Student: The target is a bacterial DUF1858 domain-containing protein.

Target sequence: MIRYDKESEMDKKTIDLQKTVHALCSADPELAPLLAELGFTEIVKPIMLNTVGKVMTLPKGAAMRGIALPTIIRTLESHGYTVIEAPQEEKK

Starting nanobody: QLQLVESGGGLVQAGGSLRLSCTASGSTALMGWFRQGPGKEREFVAVILVSDGVTYYVDSVKGRFTISRDNAKNTLYLQMNSLKSEDTAVYYCAAVRSFETLTLYWGKGTRVTVSS

In silico complex, binder last:
């Protein structure tokens, strides 16, 4: 089993699953076409993104569309994205 | 297929309050409000997801407007407080019946005029 040193990093390609689809696509215009390939063809259209997309997250959308969230995550990672857990409200 | 009927618009002085209502003729998955001011394009105001009540507001109305819904009456509300002249617009109810088709339905609008 070879472990390897990888490095060709894309720090700007981080996806926070707690953010709305609108927020994610606004921060990264390349994301919308990829989400369409994953089955989110309608929500990435401009009028839907600016309505439904403001209350939808990838986990919610996956559940509502019957798409396995791990499949979405693996596809995003294969395109250079880092997928992280949502920020939590901190006690402070 | 889906009718949306708004009511509650009118003339109000700046600083005042107004409540808009919108009744849907059938089930909805998401409902929201848009507005179109004089000489402007229609803009998003607020939206509510029917399944869990999650809301989102455009920044210019946060803290002043509250979107809510009565599930039993299939009626959407927009409580508008601390109104400003910039809030003058025709307010449109919008809804989506299902997330499978994502067809957006529109009401005919109700006019809100905020005088200085």
């Amino acid at each position: 089993m070879i472990r390897y040193d990888k490095e060709s990093e894309m720090d700007k390609k981080t996806i926070d699953l707690q953010k709305t689809v609108h927020a994610l696509c606004s921060a990264d215009p390349e994301l919308a076409p990829l989400l369409a390939e994953l089955g989110f063809t309608e929500i990435v259209k401009p009028i839907m993104l600016n309505t439904v997309g403001k209350v939808m997250t990838l986990p919610k959308g996956a559940a509502m569309r019957g798409i396995a969230l791990p499949t979405i995550i693996r596809t995003l990672e294969s395109h250079g994205y880092t997928v992280i857990e949502a920020p939590q409200e901190e006690k402070k | 297929q889906l009718q949306l009927v708004e009511s509650g618009g009118g003339l109000v002085q700046a600083g005042g309050s107004l409540r808009l209502s919108c009744t849907a003729s059938g089930s909805t998955a998401l409902m929201g409000w848009f507005r179109q001011g004089p000489g402007k394009e229609r803009e998003f105001v607020a939206v509510i997801l029917v399944s869990d009540g999650v809301t989102y507001y455009v920044d210019s109305v946060k803290g002043r407007f509250t979107i809510s819904r009565d599930n039993a009456k299939n009626t959407l509300y927009l409580q508008m407080n601390s109104l400003k002249s910039e809030d003058t617009a025709v307010y449109y109810c919008a809804a989506v019946r299902s997330f499978e088709t994502l067809t957006l339905y529109w009401g005919k609008g109700t006019r809100v005029t905020v005088s200085s």

Every structure and every effect on binding here is a model's prediction, and none has been measured.

What does L102F do in the binder's CDR3, numbering residues sequentially along each chain?

Tutor: It is predicted to be neutral, so the starting design remains the current lead. The nanobody has no reliable placement on the target with either leucine or the larger phenylalanine, which leaves no contacts to interpret.

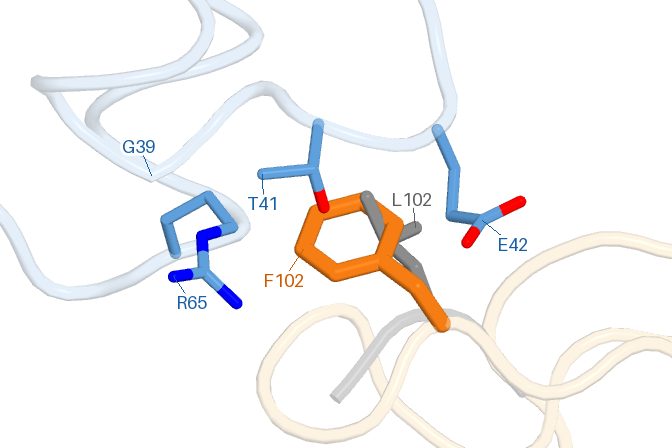
L102F near target Thr41, Glu42 and Arg65, with the old binder laid onto the new pose, the old side chain gray, the new one orange and target residues blue. Here and below, any dashes link polar atoms that lie close in one sampled model; a bond that most other predictions lack is treated as absent in the text.

Student: What about Y56V, at the far edge of CDR2?

Tutor: Computed binding stays about level, and the binder keeps Tyr56. Valine gives up an aromatic ring and a hydroxyl, but both poses are too uncertain to show whether those groups meet the target.

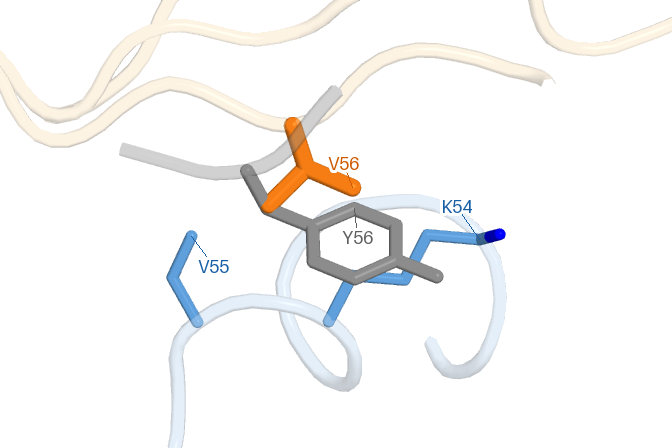
Y56V beside target Lys54 and Val55.

Student: And E100D, in CDR3?

Tutor: The modelled interaction is essentially unchanged, so the replacement is not kept. Aspartate holds the same negative charge on a shorter side chain, and the binding mode remains unresolved.

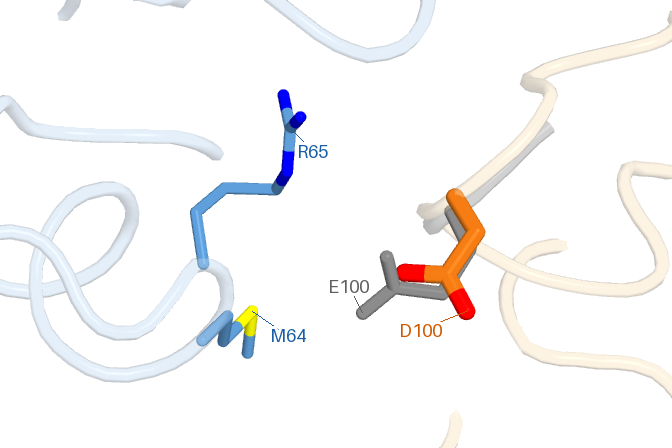
E100D with target Met64 and Arg65.

Student: How does V47Y fare, where the framework leads into CDR2?

Tutor: It underperforms the current lead in silico and is dropped. Tyrosine needs much more room than valine, although without a dependable pose for either design, crowding is only a guess.

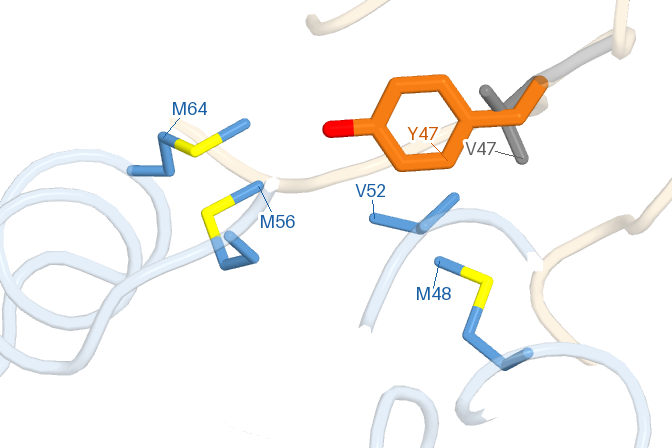
V47Y near target Met48, Val52, Met56 and Met64, with the old binder superimposed on the new pose.

Student: What happens with F99Y in CDR3?

Tutor: Computed binding goes down, so binder Phe99 stays. The only addition is a hydroxyl, which can be costly to bury without a hydrogen-bond partner. Neither complex is defined well enough to confirm that explanation.

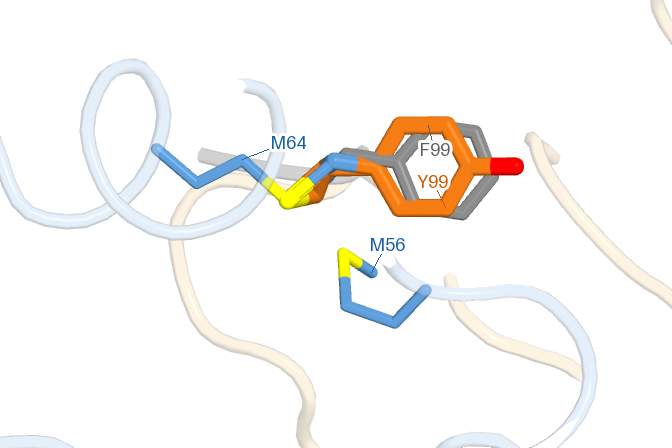
F99Y near target Met56 and Met64, with the old binder laid onto the new pose.

Student: Suppose L30V in CDR1 comes together with L102H in CDR3?

Tutor: The pair brings a predicted loss, and neither is retained. One shrinks a hydrophobic side chain and the other introduces a polar ring. The placement is uncertain before and after, and the loss cannot be assigned to either replacement alone.

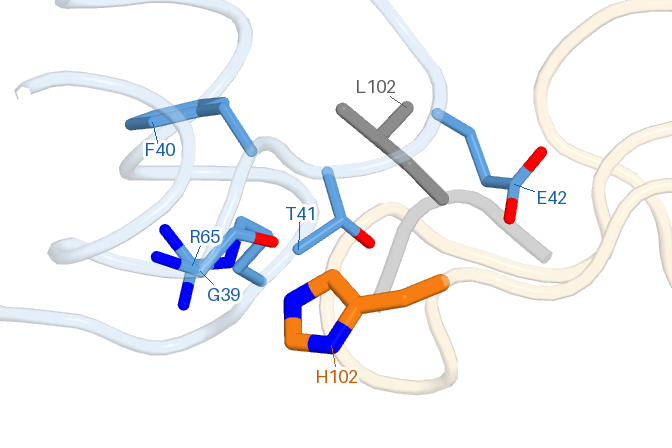
L102H near target Phe40, Thr41, Glu42 and Arg65, with the old binder overlaid on the new pose.

Student: What does E100F do?

Tutor: It makes no appreciable difference to computed binding, and binder Glu100 remains. Exchanging an acid for an aromatic ring is a big chemical change, yet the nanobody still has no settled position on the target.

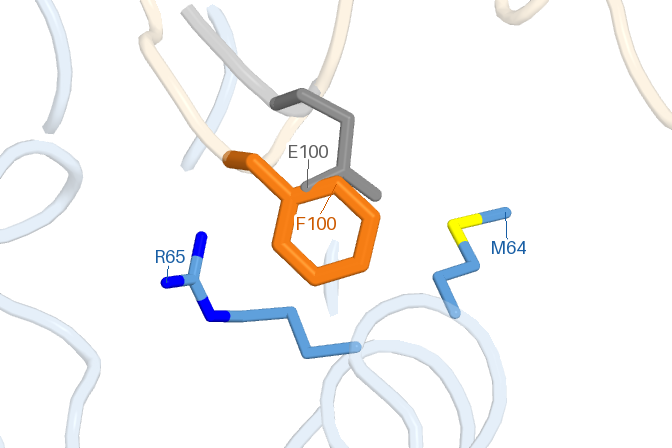
E100F alongside target Met64 and Arg65.

Student: And L102D?

Tutor: That is predicted to be deleterious, so the starting design is still the current lead. A charge may be unwelcome in place of this leucine, but there are no trustworthy contacts to test the idea against.

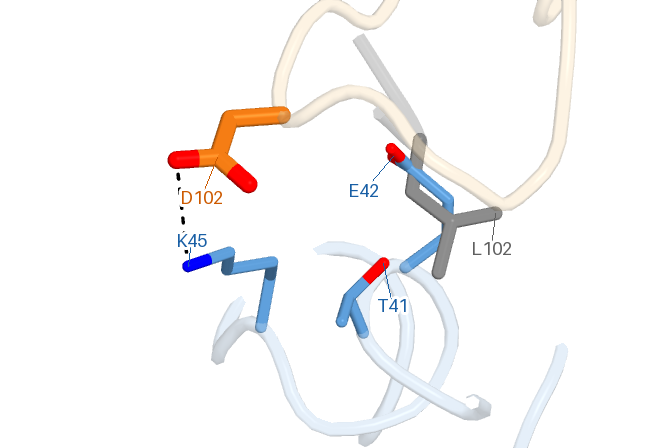
L102D near target Thr41, Glu42 and Lys45, with the old binder superimposed on the new pose.

Student: How about L104F, further along CDR3?

Tutor: Computed binding goes up sharply, and this variant becomes the current lead. With leucine the complex is unresolved; with phenylalanine it takes on a definite pose, in which binder Phe104 rests against Met48 and Thr51 in a helical part of the target. A broad ring suits the flexible methionine side chain and the threonine methyl group, so it plausibly anchors the loop. Since this is the only replacement, the gain belongs to it.

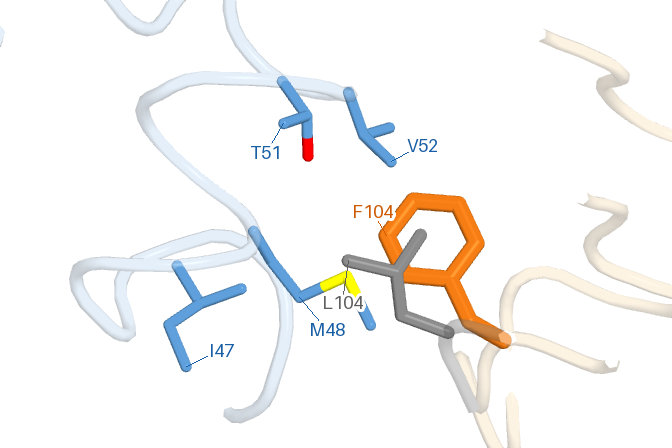
L104F with target Ile47, Met48, Thr51 and Val52.

Student: With Phe104 in the binder, what does L102F do?

Tutor: The modelled interaction gets weaker, and the variant is set aside. In the current lead, binder Leu102 nestles among target Glu42, Ile43, Met48 and Val52. With phenylalanine the pose becomes uncertain, suggesting that the rigid ring fits this spot poorly. The same replacement is neutral in the starting design, perhaps because there is no defined fit there to disturb.

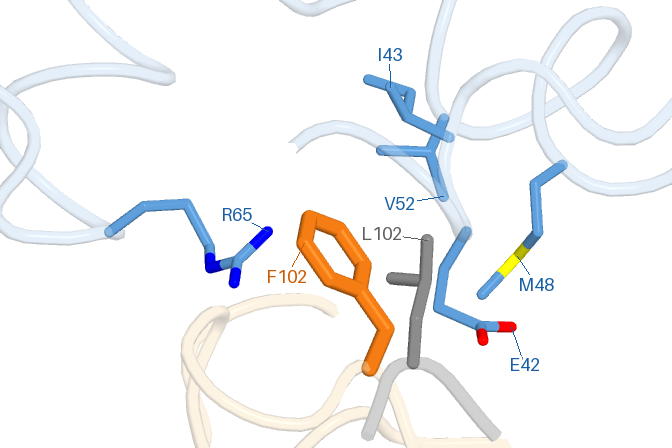
L102F among target Glu42, Ile43, Met48, Val52 and Arg65.

Student: What about D52W, in CDR2?

Tutor: It causes a large predicted loss and is rejected. Binder Asp52 forms a salt bridge with Lys60 on a target helix. Tryptophan cannot supply that negative charge, and the variant has no reliable placement. Losing the charge pair is a likely cause, though the added bulk could also matter.

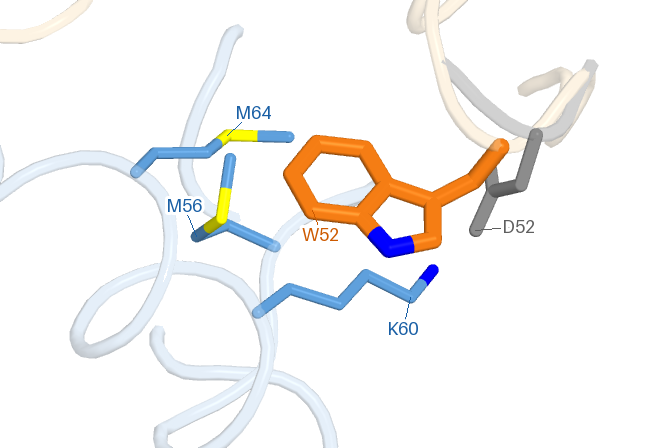
D52W near target Met56, Lys60 and Met64, with the variant laid onto the earlier design's pose.

Student: How does L102M compare?

Tutor: It performs about as well as the current lead in silico, so leucine stays. Binder Met102 still reaches target Glu42, Ile43 and Met48, though it no longer meets Val52. A flexible hydrophobic chain of similar size seems an adequate substitute, and this position's contact with target Val52 looks dispensable.

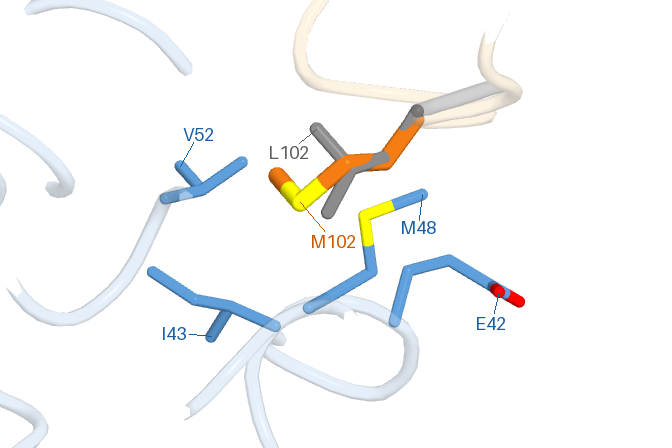
L102M with target Glu42, Ile43, Met48 and Val52.

Student: And F99D?

Tutor: Computed binding falls steeply, so the phenylalanine is retained. Binder Phe99 lies against target Val52, Met56 and Met64, a hydrophobic patch, whereas the aspartate variant has no well-defined pose. Aspartate offers little nonpolar surface and is expensive to remove from water, which probably makes it a poor match for those residues.

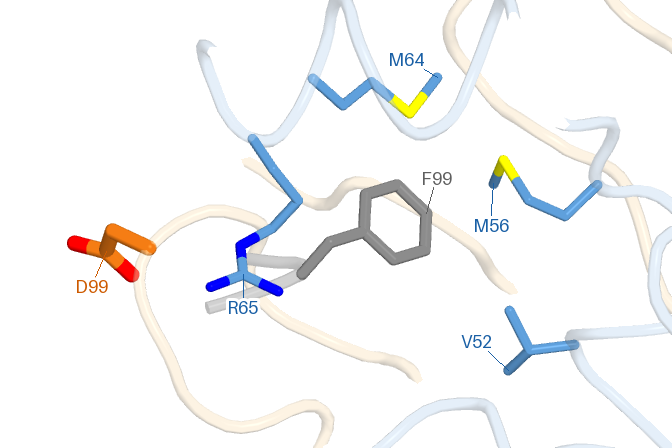
F99D near target Val52, Met56, Met64 and Arg65, with the variant overlaid on the earlier design's pose.

Student: What comes of T55L, toward the end of CDR2?

Tutor: It brings a predicted gain, and the current lead now carries Leu55 as well as Phe104. Threonine and leucine both only graze target Val55, and elsewhere binder Leu102 loses its contact with target Val52. These contacts do not explain the improvement.

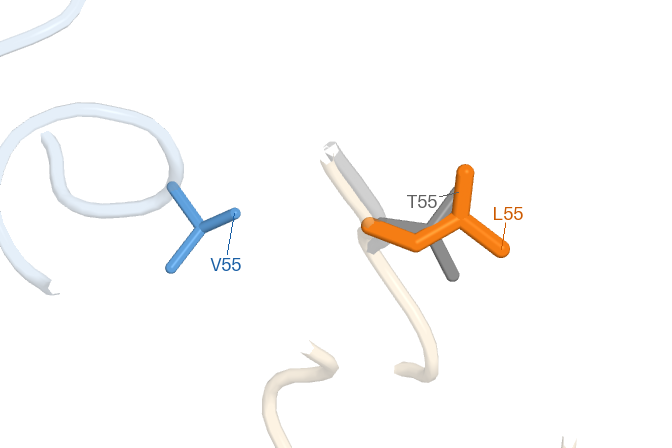
T55L beside target Val55.

Student: What does V47Y do in this background?

Tutor: The modelled interaction gets much weaker, so valine stays. Binder Val47 sits against target Val55, a close meeting of small hydrophobic side chains, and with tyrosine the nanobody can no longer be placed reliably. There may simply be no room for the ring, which would also fit its predicted loss in the starting design.

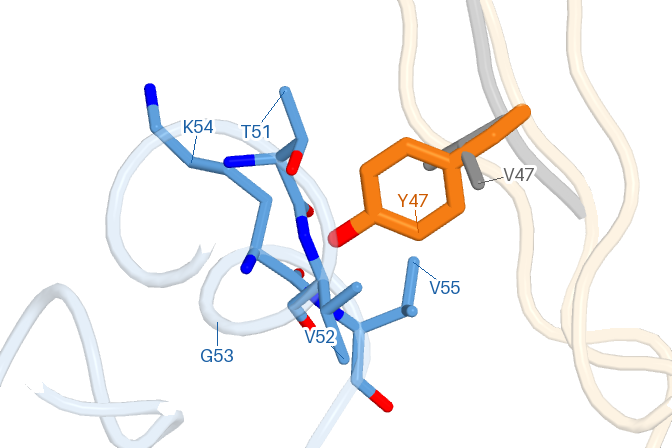
V47Y near target Thr51, Val52, Lys54 and Val55, with the variant superimposed on the earlier design's pose.

Student: What about L30F in CDR1 together with T103R in CDR3?

Tutor: This variant outperforms the current lead in silico and takes its place, carrying both replacements forward. Binder Leu30 touches target Val52, while Phe30 spreads across target Val52, Val55 and Met56. Binder position 103 only brushes target Met48, whether it is threonine or arginine. Elsewhere, binder Leu49 gains contact with target Val55, and binder Phe99 with target Phe40 and Ile43.

Fuller coverage of the hydrophobic surface by the new ring is an appealing explanation. However, neither replacement appears alone, so the credit goes to the pair.

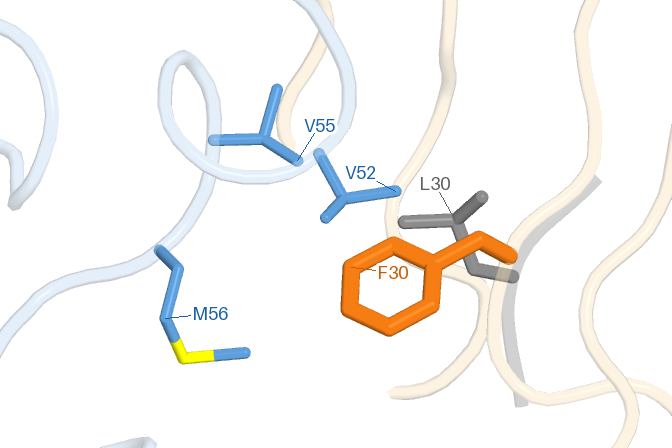
L30F with target Val52, Val55 and Met56.

Student: How do E100L and L102P fare together in CDR3?

Tutor: They are predicted to be strongly deleterious, and both are discarded. Binder Leu100 keeps the contact that glutamate makes with target Arg65 and adds a backbone hydrogen bond to it. Binder Pro102 still meets target Glu42 and Met48 but loses Ile43.

The changes spread further. Binder Phe30 trades target Met56 for Thr51, binder Phe99 trades target Phe40 for Val52, and binder Val47 parts from target Val55. Proline's constrained backbone may reshape the loop, and removing an acid beside an arginine may also carry a cost, but the two effects cannot be separated. An extra hydrogen bond evidently does not guarantee a predicted gain.

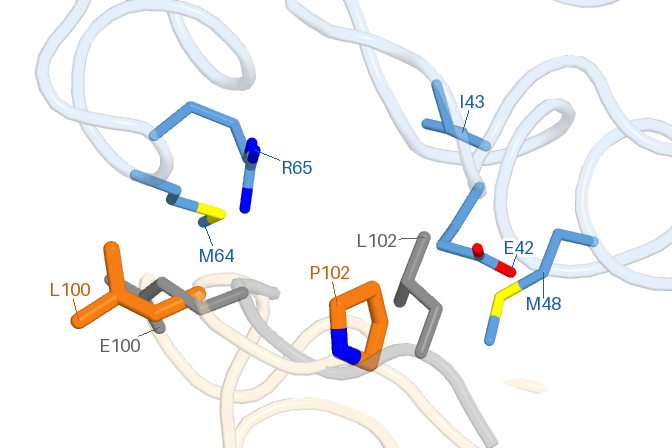
L102P and E100L with target Glu42, Ile43, Met48, Met64 and Arg65.

Student: And L102F, now that the binder also has Phe30, Leu55 and Arg103?

Tutor: Computed binding drops a long way, and leucine is kept. Binder Phe102 preserves leucine's contacts with target Glu42, Ile43 and Met48 and even reaches Arg65. Beyond that spot, binder Phe30 exchanges target Met56 for Thr51, binder Phe44 moves from target Thr51 to Lys54, binder Phe99 picks up target Val52, and binder Val47 loses target Val55.

Several of these shifts also occur in the proline-containing variant. One reading is that the ring fits only by nudging the whole interface into a less favorable arrangement.

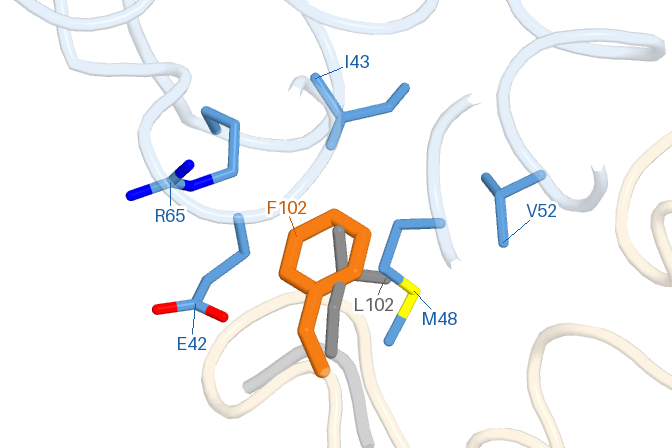
L102F beside target Glu42, Ile43, Met48, Val52 and Arg65.

Student: Which design comes out best overall?

Tutor: It is the one carrying L30F, T55L, T103R and L104F. It far outperforms the starting design in silico, and its interface is predicted with confidence.

Final sequence: QLQLVESGGGLVQAGGSLRLSCTASGSTAFMGWFRQGPGKEREFVAVILVSDGVLYYVDSVKGRFTISRDNAKNTLYLQMNSLKSEDTAVYYCAAVRSFETLRFYWGKGTRVTVSS

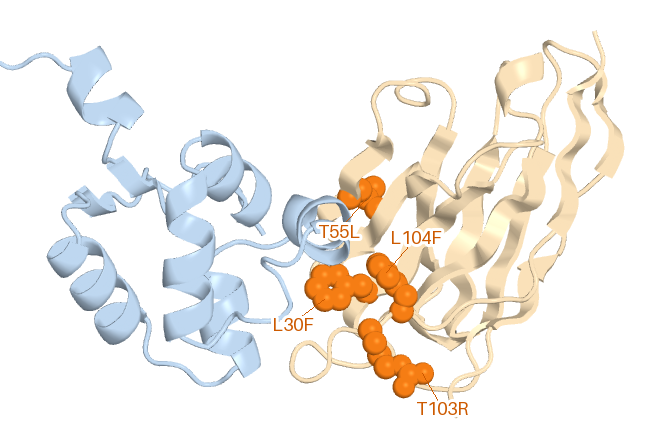
The whole final complex, with the target pale blue, the binder pale orange and the side chains that differ from the start as orange spheres.

Student: So what does this target want from a binder?

Tutor: The predictions favor well-fitted hydrophobic coverage of its methionine- and valine-rich surface, with aromatic rings at particular positions. In CDR3, Phe104 has the clearest support, and in the final complex it lies against target Ile47 and Met48. Binder Phe99 spans target Phe40, Ile43, Met56, Gly61, Met64 and Arg65. Binder position 102 suits leucine or methionine, next to target Glu42, Ile43 and Met48.

Outside CDR3, binder Phe30 covers target Val52, Val55 and Met56, although its predicted benefit is seen only together with binder Arg103. The binder's aliphatic Val47, Leu49 and Val54 gather around target Val55, and its framework Phe34 and Phe44 meet target Thr51. Leucine is favored over threonine at binder position 55, for reasons the contacts leave open.

Polar contacts complete the site. The predictions favor keeping binder Asp52 opposite target Lys60. Binder Tyr56 hydrogen-bonds to target Lys54 and binder Glu100 leans on target Arg65, but neither is shown to be essential, since their single replacements come before there is a defined pose.

The predictions argue against aspartate at binder positions 99 and 102, tyrosine at 47 and 99, tryptophan at 52, phenylalanine at 102, and Leu100 combined with Pro102. They favor added bulk where it extends the hydrophobic fit while leaving the neighboring packing and the salt bridge largely intact.